Side-chain changes in a minibinder directed at Okubovirus Gp0.32

The site on Gp0.32, an Okubovirus protein, poses a problem of mixed chemistry. Valines, a cysteine and a tryptophan lie among charged side chains and polar backbone groups, across a helix, strands and loops. A binder must cover the nonpolar surface while compensating the polar groups it shields from water.

Target sequence: MLKHASELKILRREKHPPKVSWKNILGRMERELNTAVNDNKDSASIRVTVKDTNCHDVQEAVTILRDKYGYHVSVDNRNIYPDGATWVITCSNF

Starting binder, 65 residues: MTREEKNKLLIKLLAEWVKSMGPKLKPITPKQIKKIAFHIAIDNPKDSVEEVLEKAKEFVLKKFG

Structure prediction before any mutation:
Amino acid sequence: MLKHASELKILRREKHPPKVSWKNILGRMERELNTAVNDNKDSASIRVTVKDTNCHDVQEAVTILRDKYGYHVSVDNRNIYPDGATWVITCSNF
Amino acid sequence: MTREEKNKLLIKLLAEWVKSMGPKLKPITPKQIKKIAFHIAIDNPKDSVEEVLEKAKEFVLKKFG
């Protein structure tokens, strides 16, 4: 029996959950911020593999960190490969 | 103009400029152009599309020129 496209979209996401979304980026940064505070540091960083399909998620996460939570946020784009790049996102001002 | 509209315009303009440069640039793909555009936009959230575009061109020339 054929499934509706919306059902296959849900099933595909369940079998292959997104590795990098703006919610995932925020969660990972929260953990690193907690570790930084526990270690008496004033910055925290995460590494994100950025593809053309998730650039908007990185921008969304950075915007939220700046505008909603007041962090200073910098992005270091070290490698620009055809298929991906490793970006380092650093929060400070805490 | 929304952030999404600014991003789309920035990517379009940068891609057109890269195309116009032709053999003056090392090979660069549309996916790389998109990532560069987003990187520079993220670093310059208060800049106009024109200001971000000029910074993105400088980045491309440095890495692919």

All structures and binding outcomes here are computed, and none has been tested experimentally. Each variant is made from the baseline, the best design up to that point, and compared with it. Changed residues always belong to the binder, and their contact partners to the target.

The first variant changes threonine 29 to lysine, isoleucine 36 to methionine and isoleucine 42 to arginine. Thr29 and Ile36 graze Pro82 and Ile80, respectively, while Ile42, in helix 2, nestles among Val58, Gln59, Val62, Val75 and Trp87. The variant's predicted affinity decreases sharply, and no reliable complex emerges. Burying a charge in that largely nonpolar pocket is a likely cause.

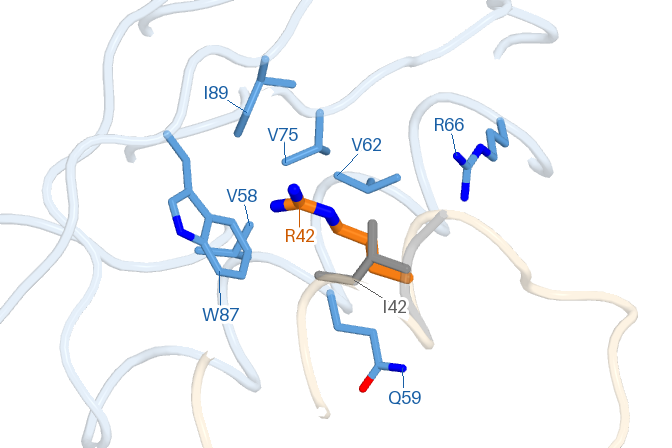
Isoleucine 42 (gray) to arginine (orange), overlaid on the baseline pose near target Val58, Val62, Val75 and Trp87 (blue). Throughout, dashed lines are the polar contacts of just the one model drawn; the text follows the consensus of the predictions, so the two can differ.

The next changes are arginine 3 to tryptophan, lysine 34 to arginine and isoleucine 36 to phenylalanine. Arg3, in helix 1, forms a salt bridge with Glu60 and a hydrogen bond to Thr63. Lys34 bonds to the Asp52 backbone, and Ile36 skims Ile80. This binder is predicted to engage the target far less tightly than the baseline does. Its placement is uncertain, but tryptophan cannot replace the salt bridge.

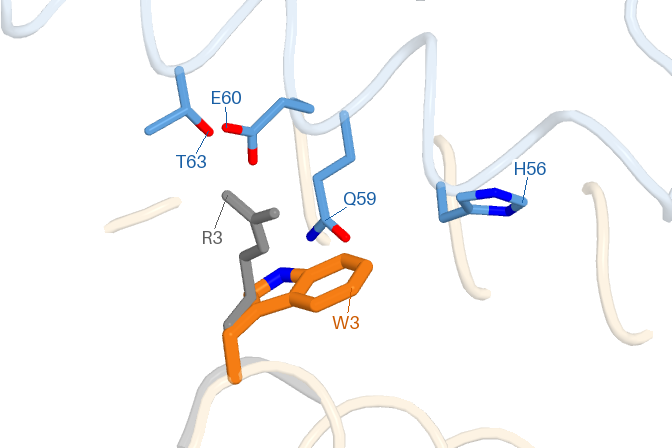
Arginine 3 to tryptophan, overlaid near target Gln59, Glu60 and Thr63.

In helix 2, lysine 31 to asparagine joins glutamine 32 to phenylalanine and isoleucine 36 to valine. Lys31 rests on Asp52, and Gln32 on Ile80, Tyr81 and Pro82. Judged against the baseline, the set confers greatly diminished predicted binding. Without a dependable bound model, the cause stays open.

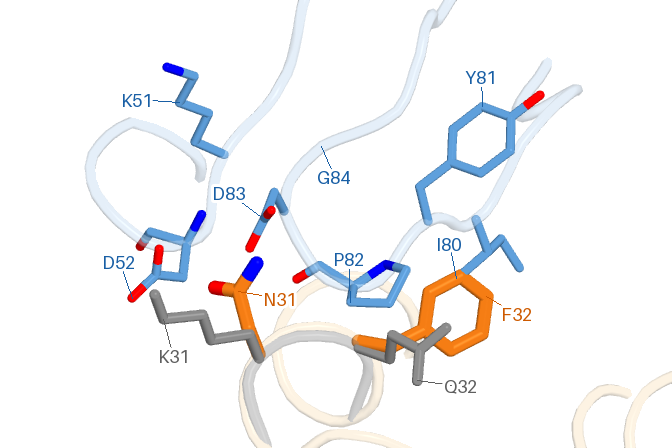
Glutamine 32 to phenylalanine and lysine 31 to asparagine, overlaid near target Asp52, Tyr81 and Pro82.

Arginine 3 to tyrosine, lysine 31 to leucine and phenylalanine 59 to valine replace partners of Glu60, Asp52 and Ile80, respectively. Together they greatly weaken the modelled interaction. No clear binding mode remains, perhaps because two positive charges beside acidic target residues are gone.

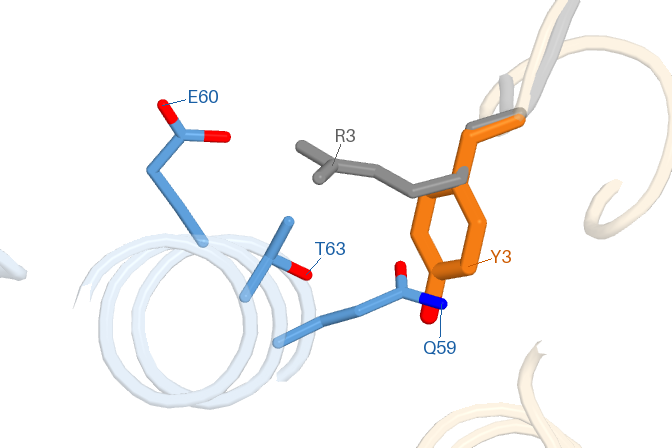
Arginine 3 to tyrosine, overlaid near target Gln59, Glu60 and Thr63.

Another variant combines isoleucine 36 to tyrosine, phenylalanine 38 to methionine and aspartate 43 to arginine. Phe38 lies against Cys55, His56 and Gln59 on the target helix, while the other two make only glancing contacts. With these changes applied, binding is expected to fall steeply. The complex is poorly defined, and loss of the flat ring at position 38 may contribute.

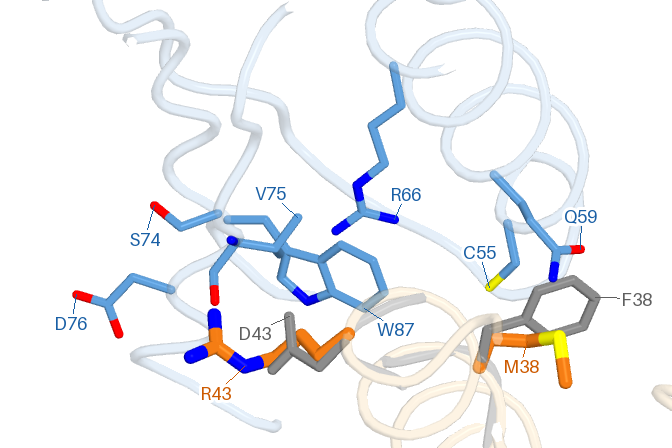
Phenylalanine 38 to methionine and aspartate 43 to arginine, overlaid near target Cys55, Gln59, Arg66 and Val75.

Next come lysine 34 to valine, aspartate 43 to asparagine and valine 52 to glutamine. Lys34 bonds to the backbone of target Asp52, Asp43 brushes Arg66 and Val75, and binder Val52 has no lasting target contact. In the prediction, these changes leave the binder holding the target much more tightly, and all three enter the baseline. Asn43 packs against Val75 and hydrogen-bonds to its backbone. Val34 still touches Asp52 but without the bond, and binder His39 loses its bond to Asn77. Replacing a charge beside Val75 with a neutral hydrogen-bond donor plausibly helps, although no variant isolates it.

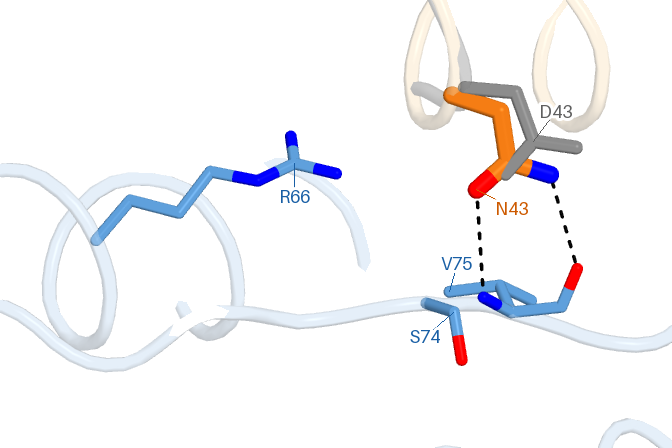
Aspartate 43 to asparagine, with target Arg66, Ser74 and Val75.

Phenylalanine 38 to glutamine is paired with proline 45 to aspartate and phenylalanine 59 to threonine. The two rings cover the target helix and Ile80, and Pro45, in a loop, just reaches Arg66. Predicted affinity decreases greatly. No trustworthy pose results, possibly because two aromatic contacts give way to polar groups.

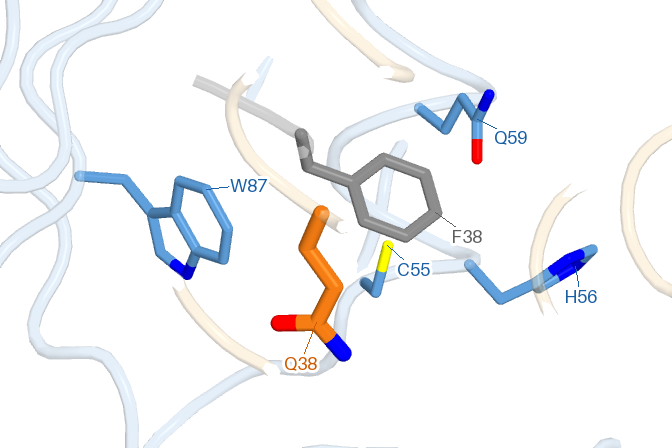
Phenylalanine 38 to glutamine, with target Cys55, His56, Gln59 and Trp87.

Glutamine 32 to isoleucine, phenylalanine 38 to valine and isoleucine 42 to asparagine alter the contacts around Tyr81, Cys55 and the valine-lined pocket. The binder bearing them is predicted to engage the target far less tightly. It cannot be placed with confidence. Valine probably covers less than the ring does, and an amide is ill suited to the pocket.

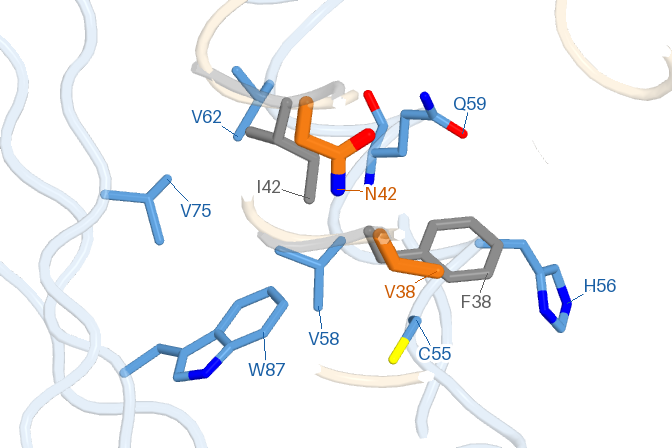
Isoleucine 42 to asparagine and phenylalanine 38 to valine, overlaid near target Cys55, Val58, Val62 and Trp87.

The following variant carries lysine 31 to arginine, lysine 35 to serine and phenylalanine 38 to tyrosine. Lys31 meets Asp52, Lys35 lies along Lys51, Cys55, Gly84 and Ala85, and Phe38 faces the target helix. Against the baseline, the combination confers diminished predicted binding. Ser35 trades that packing for a hydrogen bond to Asn77, and positions 31 and 34 lose Asp52. Tyr38 keeps the ring's partners, so the lost packing seems the likelier cause.

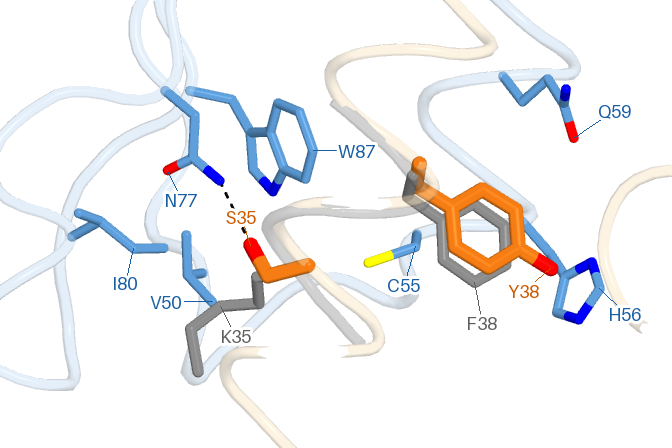
Lysine 35 to serine and phenylalanine 38 to tyrosine, with target Cys55, His56, Gln59 and Asn77.

Lysine 35 to phenylalanine, asparagine 43 to isoleucine and phenylalanine 59 to leucine affect contacts with the Lys51 and Gly84 region, Val75 and Ile80. Their net effect leaves the modelled interaction about the same. Phe35 spreads onto Val50, Asp52, Ile80 and Asp83, and binder Thr29 bonds to the Pro82 backbone. Ile43 touches Val75 without a hydrogen bond, and Leu59 loses steady contact. Gains and losses may cancel.

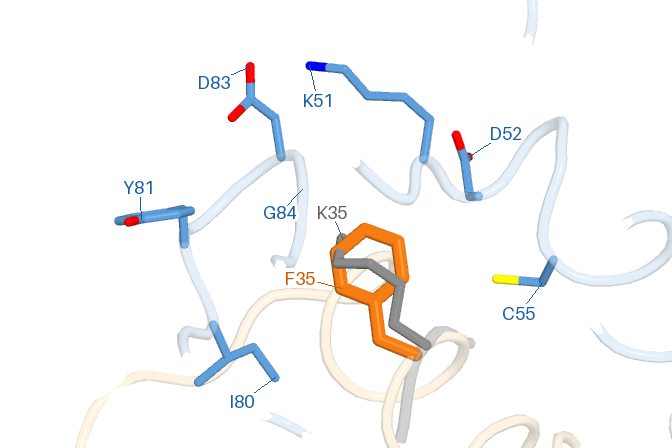
Lysine 35 to phenylalanine, with target Lys51, Asp52, Cys55 and Gly84.

Lysine 35 to isoleucine comes with phenylalanine 38 to tyrosine and valine 49 to isoleucine. Lys35 and Phe38 both adjoin Cys55, whereas Val49, in helix 3, has no regular target partner. With these changes, binding is expected to rise substantially, and the variant becomes the baseline. Ile35 contacts Lys51, Asp52, Cys55, Gly84 and Trp87, and Tyr38 retains the ring's contacts. Binder Arg3 and Thr29 gain hydrogen bonds to Gln59 and the Pro82 backbone, while Phe59 leaves Ile80. A branched nonpolar side chain reaching Trp87 may seat helix 2 better, though the credit cannot be divided.

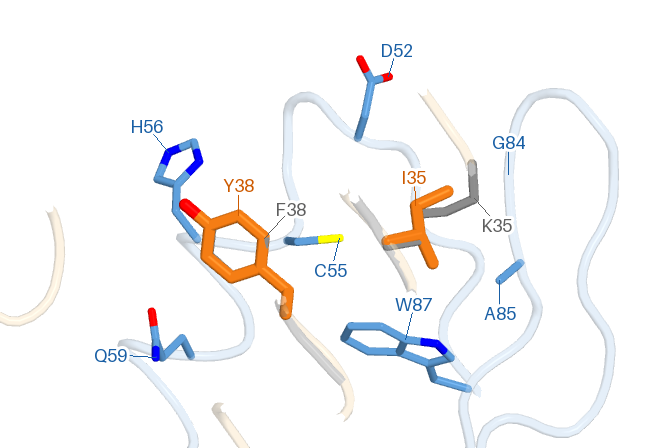
Lysine 35 to isoleucine and phenylalanine 38 to tyrosine, with target Cys55, His56, Gly84 and Trp87.

The next set is arginine 3 to glutamate, isoleucine 35 to glutamine and histidine 39 to glycine. Arg3 pairs with Glu60, Ile35 reaches Trp87, and His39 lies on Val75, Asn77 and Trp87, bonding to the Val75 backbone. The changes leave the binder much less tightly bound in the model. The salt bridge disappears, Gln35 loses Trp87, and Gly39 hardly meets the target. Charge repulsion and an uncovered Trp87 probably outweigh new contacts with Arg78.

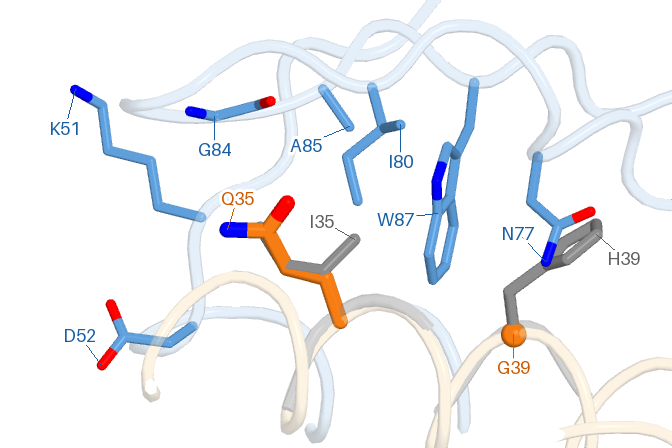
Isoleucine 35 to glutamine and histidine 39 to glycine, with target Lys51, Asn77 and Trp87.

Asparagine 7 to serine, tyrosine 38 to threonine and phenylalanine 59 to isoleucine follow. Asn7 hydrogen-bonds to Gln59, Tyr38 covers the target helix, and Phe59 now rests on Asn77. The variant's computed affinity decreases. Thr38 touches Cys55 and Trp87 but loses His56 and Gln59, Ile59 disengages, and the hydrogen bonds from positions 3 and 7 to Gln59 and Thr63 vanish. Shorter side chains appear to loosen the hold on the target helix.

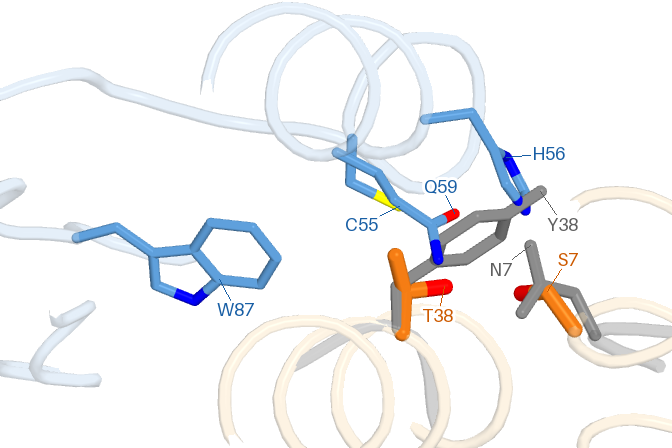
Tyrosine 38 to threonine and asparagine 7 to serine, with target Cys55, His56, Gln59 and Trp87.

Arginine 3 to histidine, isoleucine 35 to valine and tyrosine 38 to asparagine replace partners of Glu60, Gly84 and His56, among others. This binder is predicted to engage the target far less tightly than the baseline does. His3 makes no stable contact, Val35 keeps only Lys51 and Trp87, and Asn38 only Cys55. Reduced reach at all three positions is a reasonable explanation.

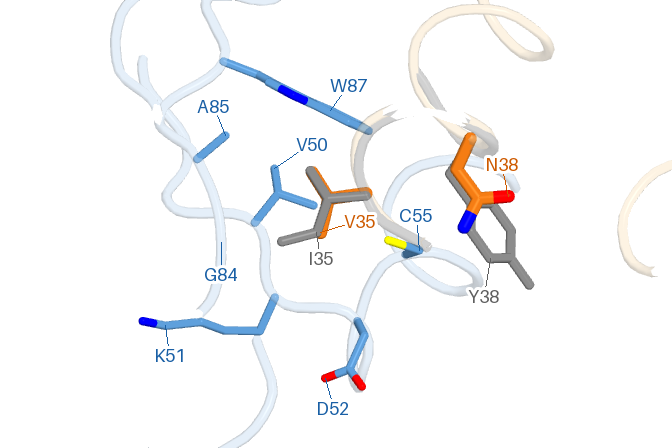
Isoleucine 35 to valine and tyrosine 38 to asparagine, with target Lys51, Cys55 and Trp87.

Another variant changes glutamine 32 to phenylalanine, proline 45 to aspartate and phenylalanine 64 to aspartate. Gln32 bonds to the Tyr81 backbone, Pro45 leans on Arg66, and Phe64 grazes Ile80. The set confers greatly diminished predicted binding. Asp45 gains a salt bridge to Arg66, but Phe32 packs without the hydrogen bond and binder Thr29 loses Pro82. Poorer pairing around this target loop may be responsible, as may a disturbed helix 3.

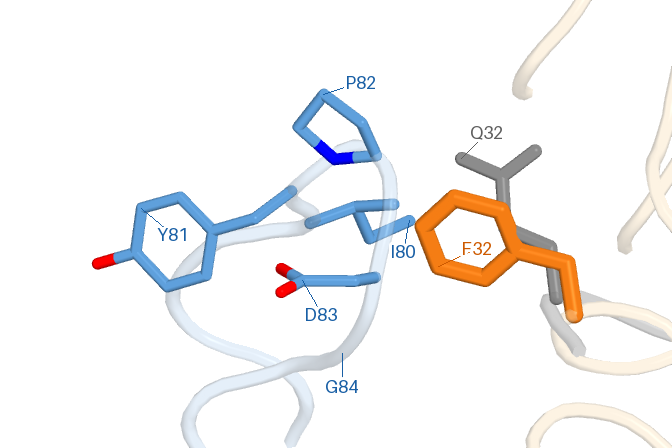
Glutamine 32 to phenylalanine, with target Ile80, Tyr81 and Pro82.

Arginine 3 to leucine, histidine 39 to valine and asparagine 43 to methionine involve the Glu60 salt bridge and the bonds to the Val75 backbone. They markedly weaken the predicted interaction, leaving no convincing complex. None of the new side chains can make those polar links, which probably matters.

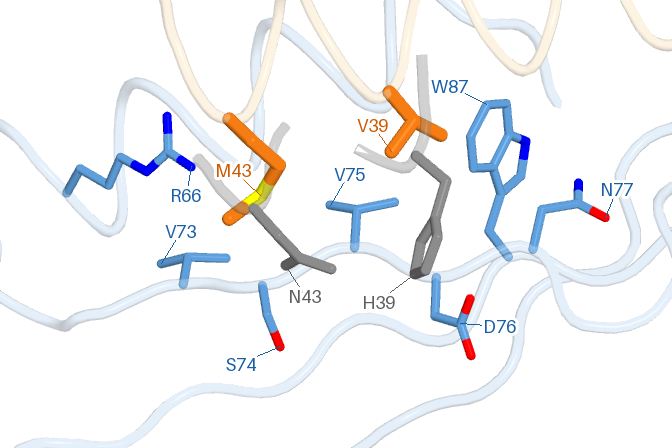
Histidine 39 to valine and asparagine 43 to methionine, with target Val75, Asn77 and Trp87.

Isoleucine 35 to valine, isoleucine 36 to tyrosine and asparagine 43 to glutamine alter residues lying against Trp87, Ile80 and Val75, respectively. When they are applied, binding is expected to drop steeply. The bound geometry is unresolved, so crowding of Ile80 by tyrosine and thinner packing at position 35 remain conjectures.

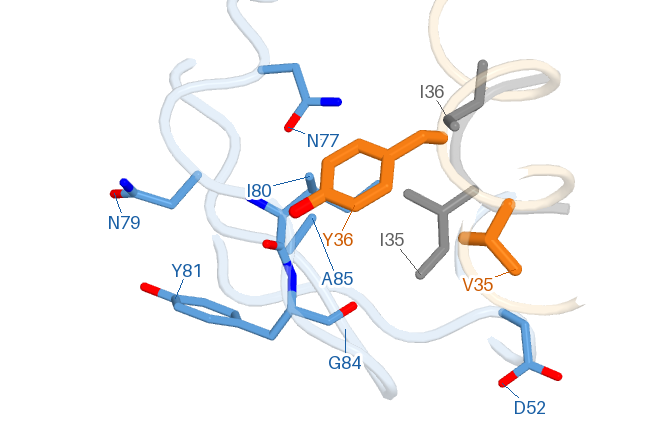
Isoleucine 35 to valine and isoleucine 36 to tyrosine, overlaid near target Asp52, Ile80 and Gly84.

The best design overall carries lysine 34 to valine, lysine 35 to isoleucine, phenylalanine 38 to tyrosine, aspartate 43 to asparagine, valine 49 to isoleucine and valine 52 to glutamine. Its interface is confidently modelled, and its predicted binding is far better than that of the starting binder.

Final sequence: MTREEKNKLLIKLLAEWVKSMGPKLKPITPKQIVIIAYHIAINNPKDSIEEQLEKAKEFVLKKFG

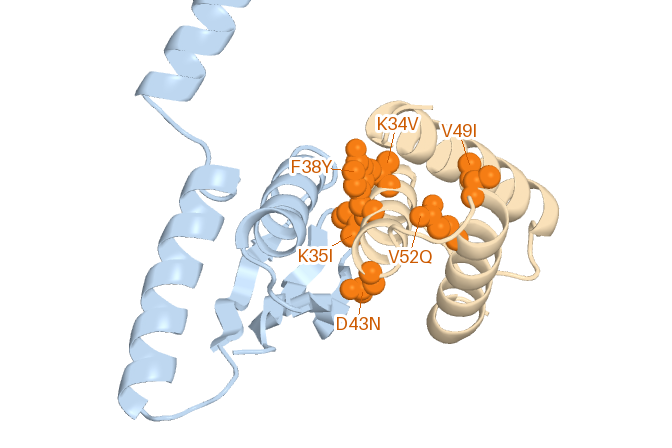
The final complex, with the target pale blue, the binder pale orange and side chains that differ from the start as orange spheres.

Because changes always come in threes, preferences at single positions are inferences. The predictions favor an interface carried by binder helix 2: isoleucine at 42 in the valine-lined pocket, a sizeable nonpolar residue at 35, preferably isoleucine, and an aromatic ring at 38 against the target helix. Around this core they favor side chains that hydrogen-bond to the target backbone, namely His39 and Asn43 at Val75, Gln32 at Tyr81 and Thr29 at Pro82, although isoleucine at 43 is tolerated in one combination. From helix 1, they favor Arg3 opposite Glu60 and Asn7 beside Gln59. They disfavor designs that put polar or charged residues at 42, place small or neutral polar residues at 35, remove the ring at 38, or give up Arg3, Gln32, Ile36 or His39.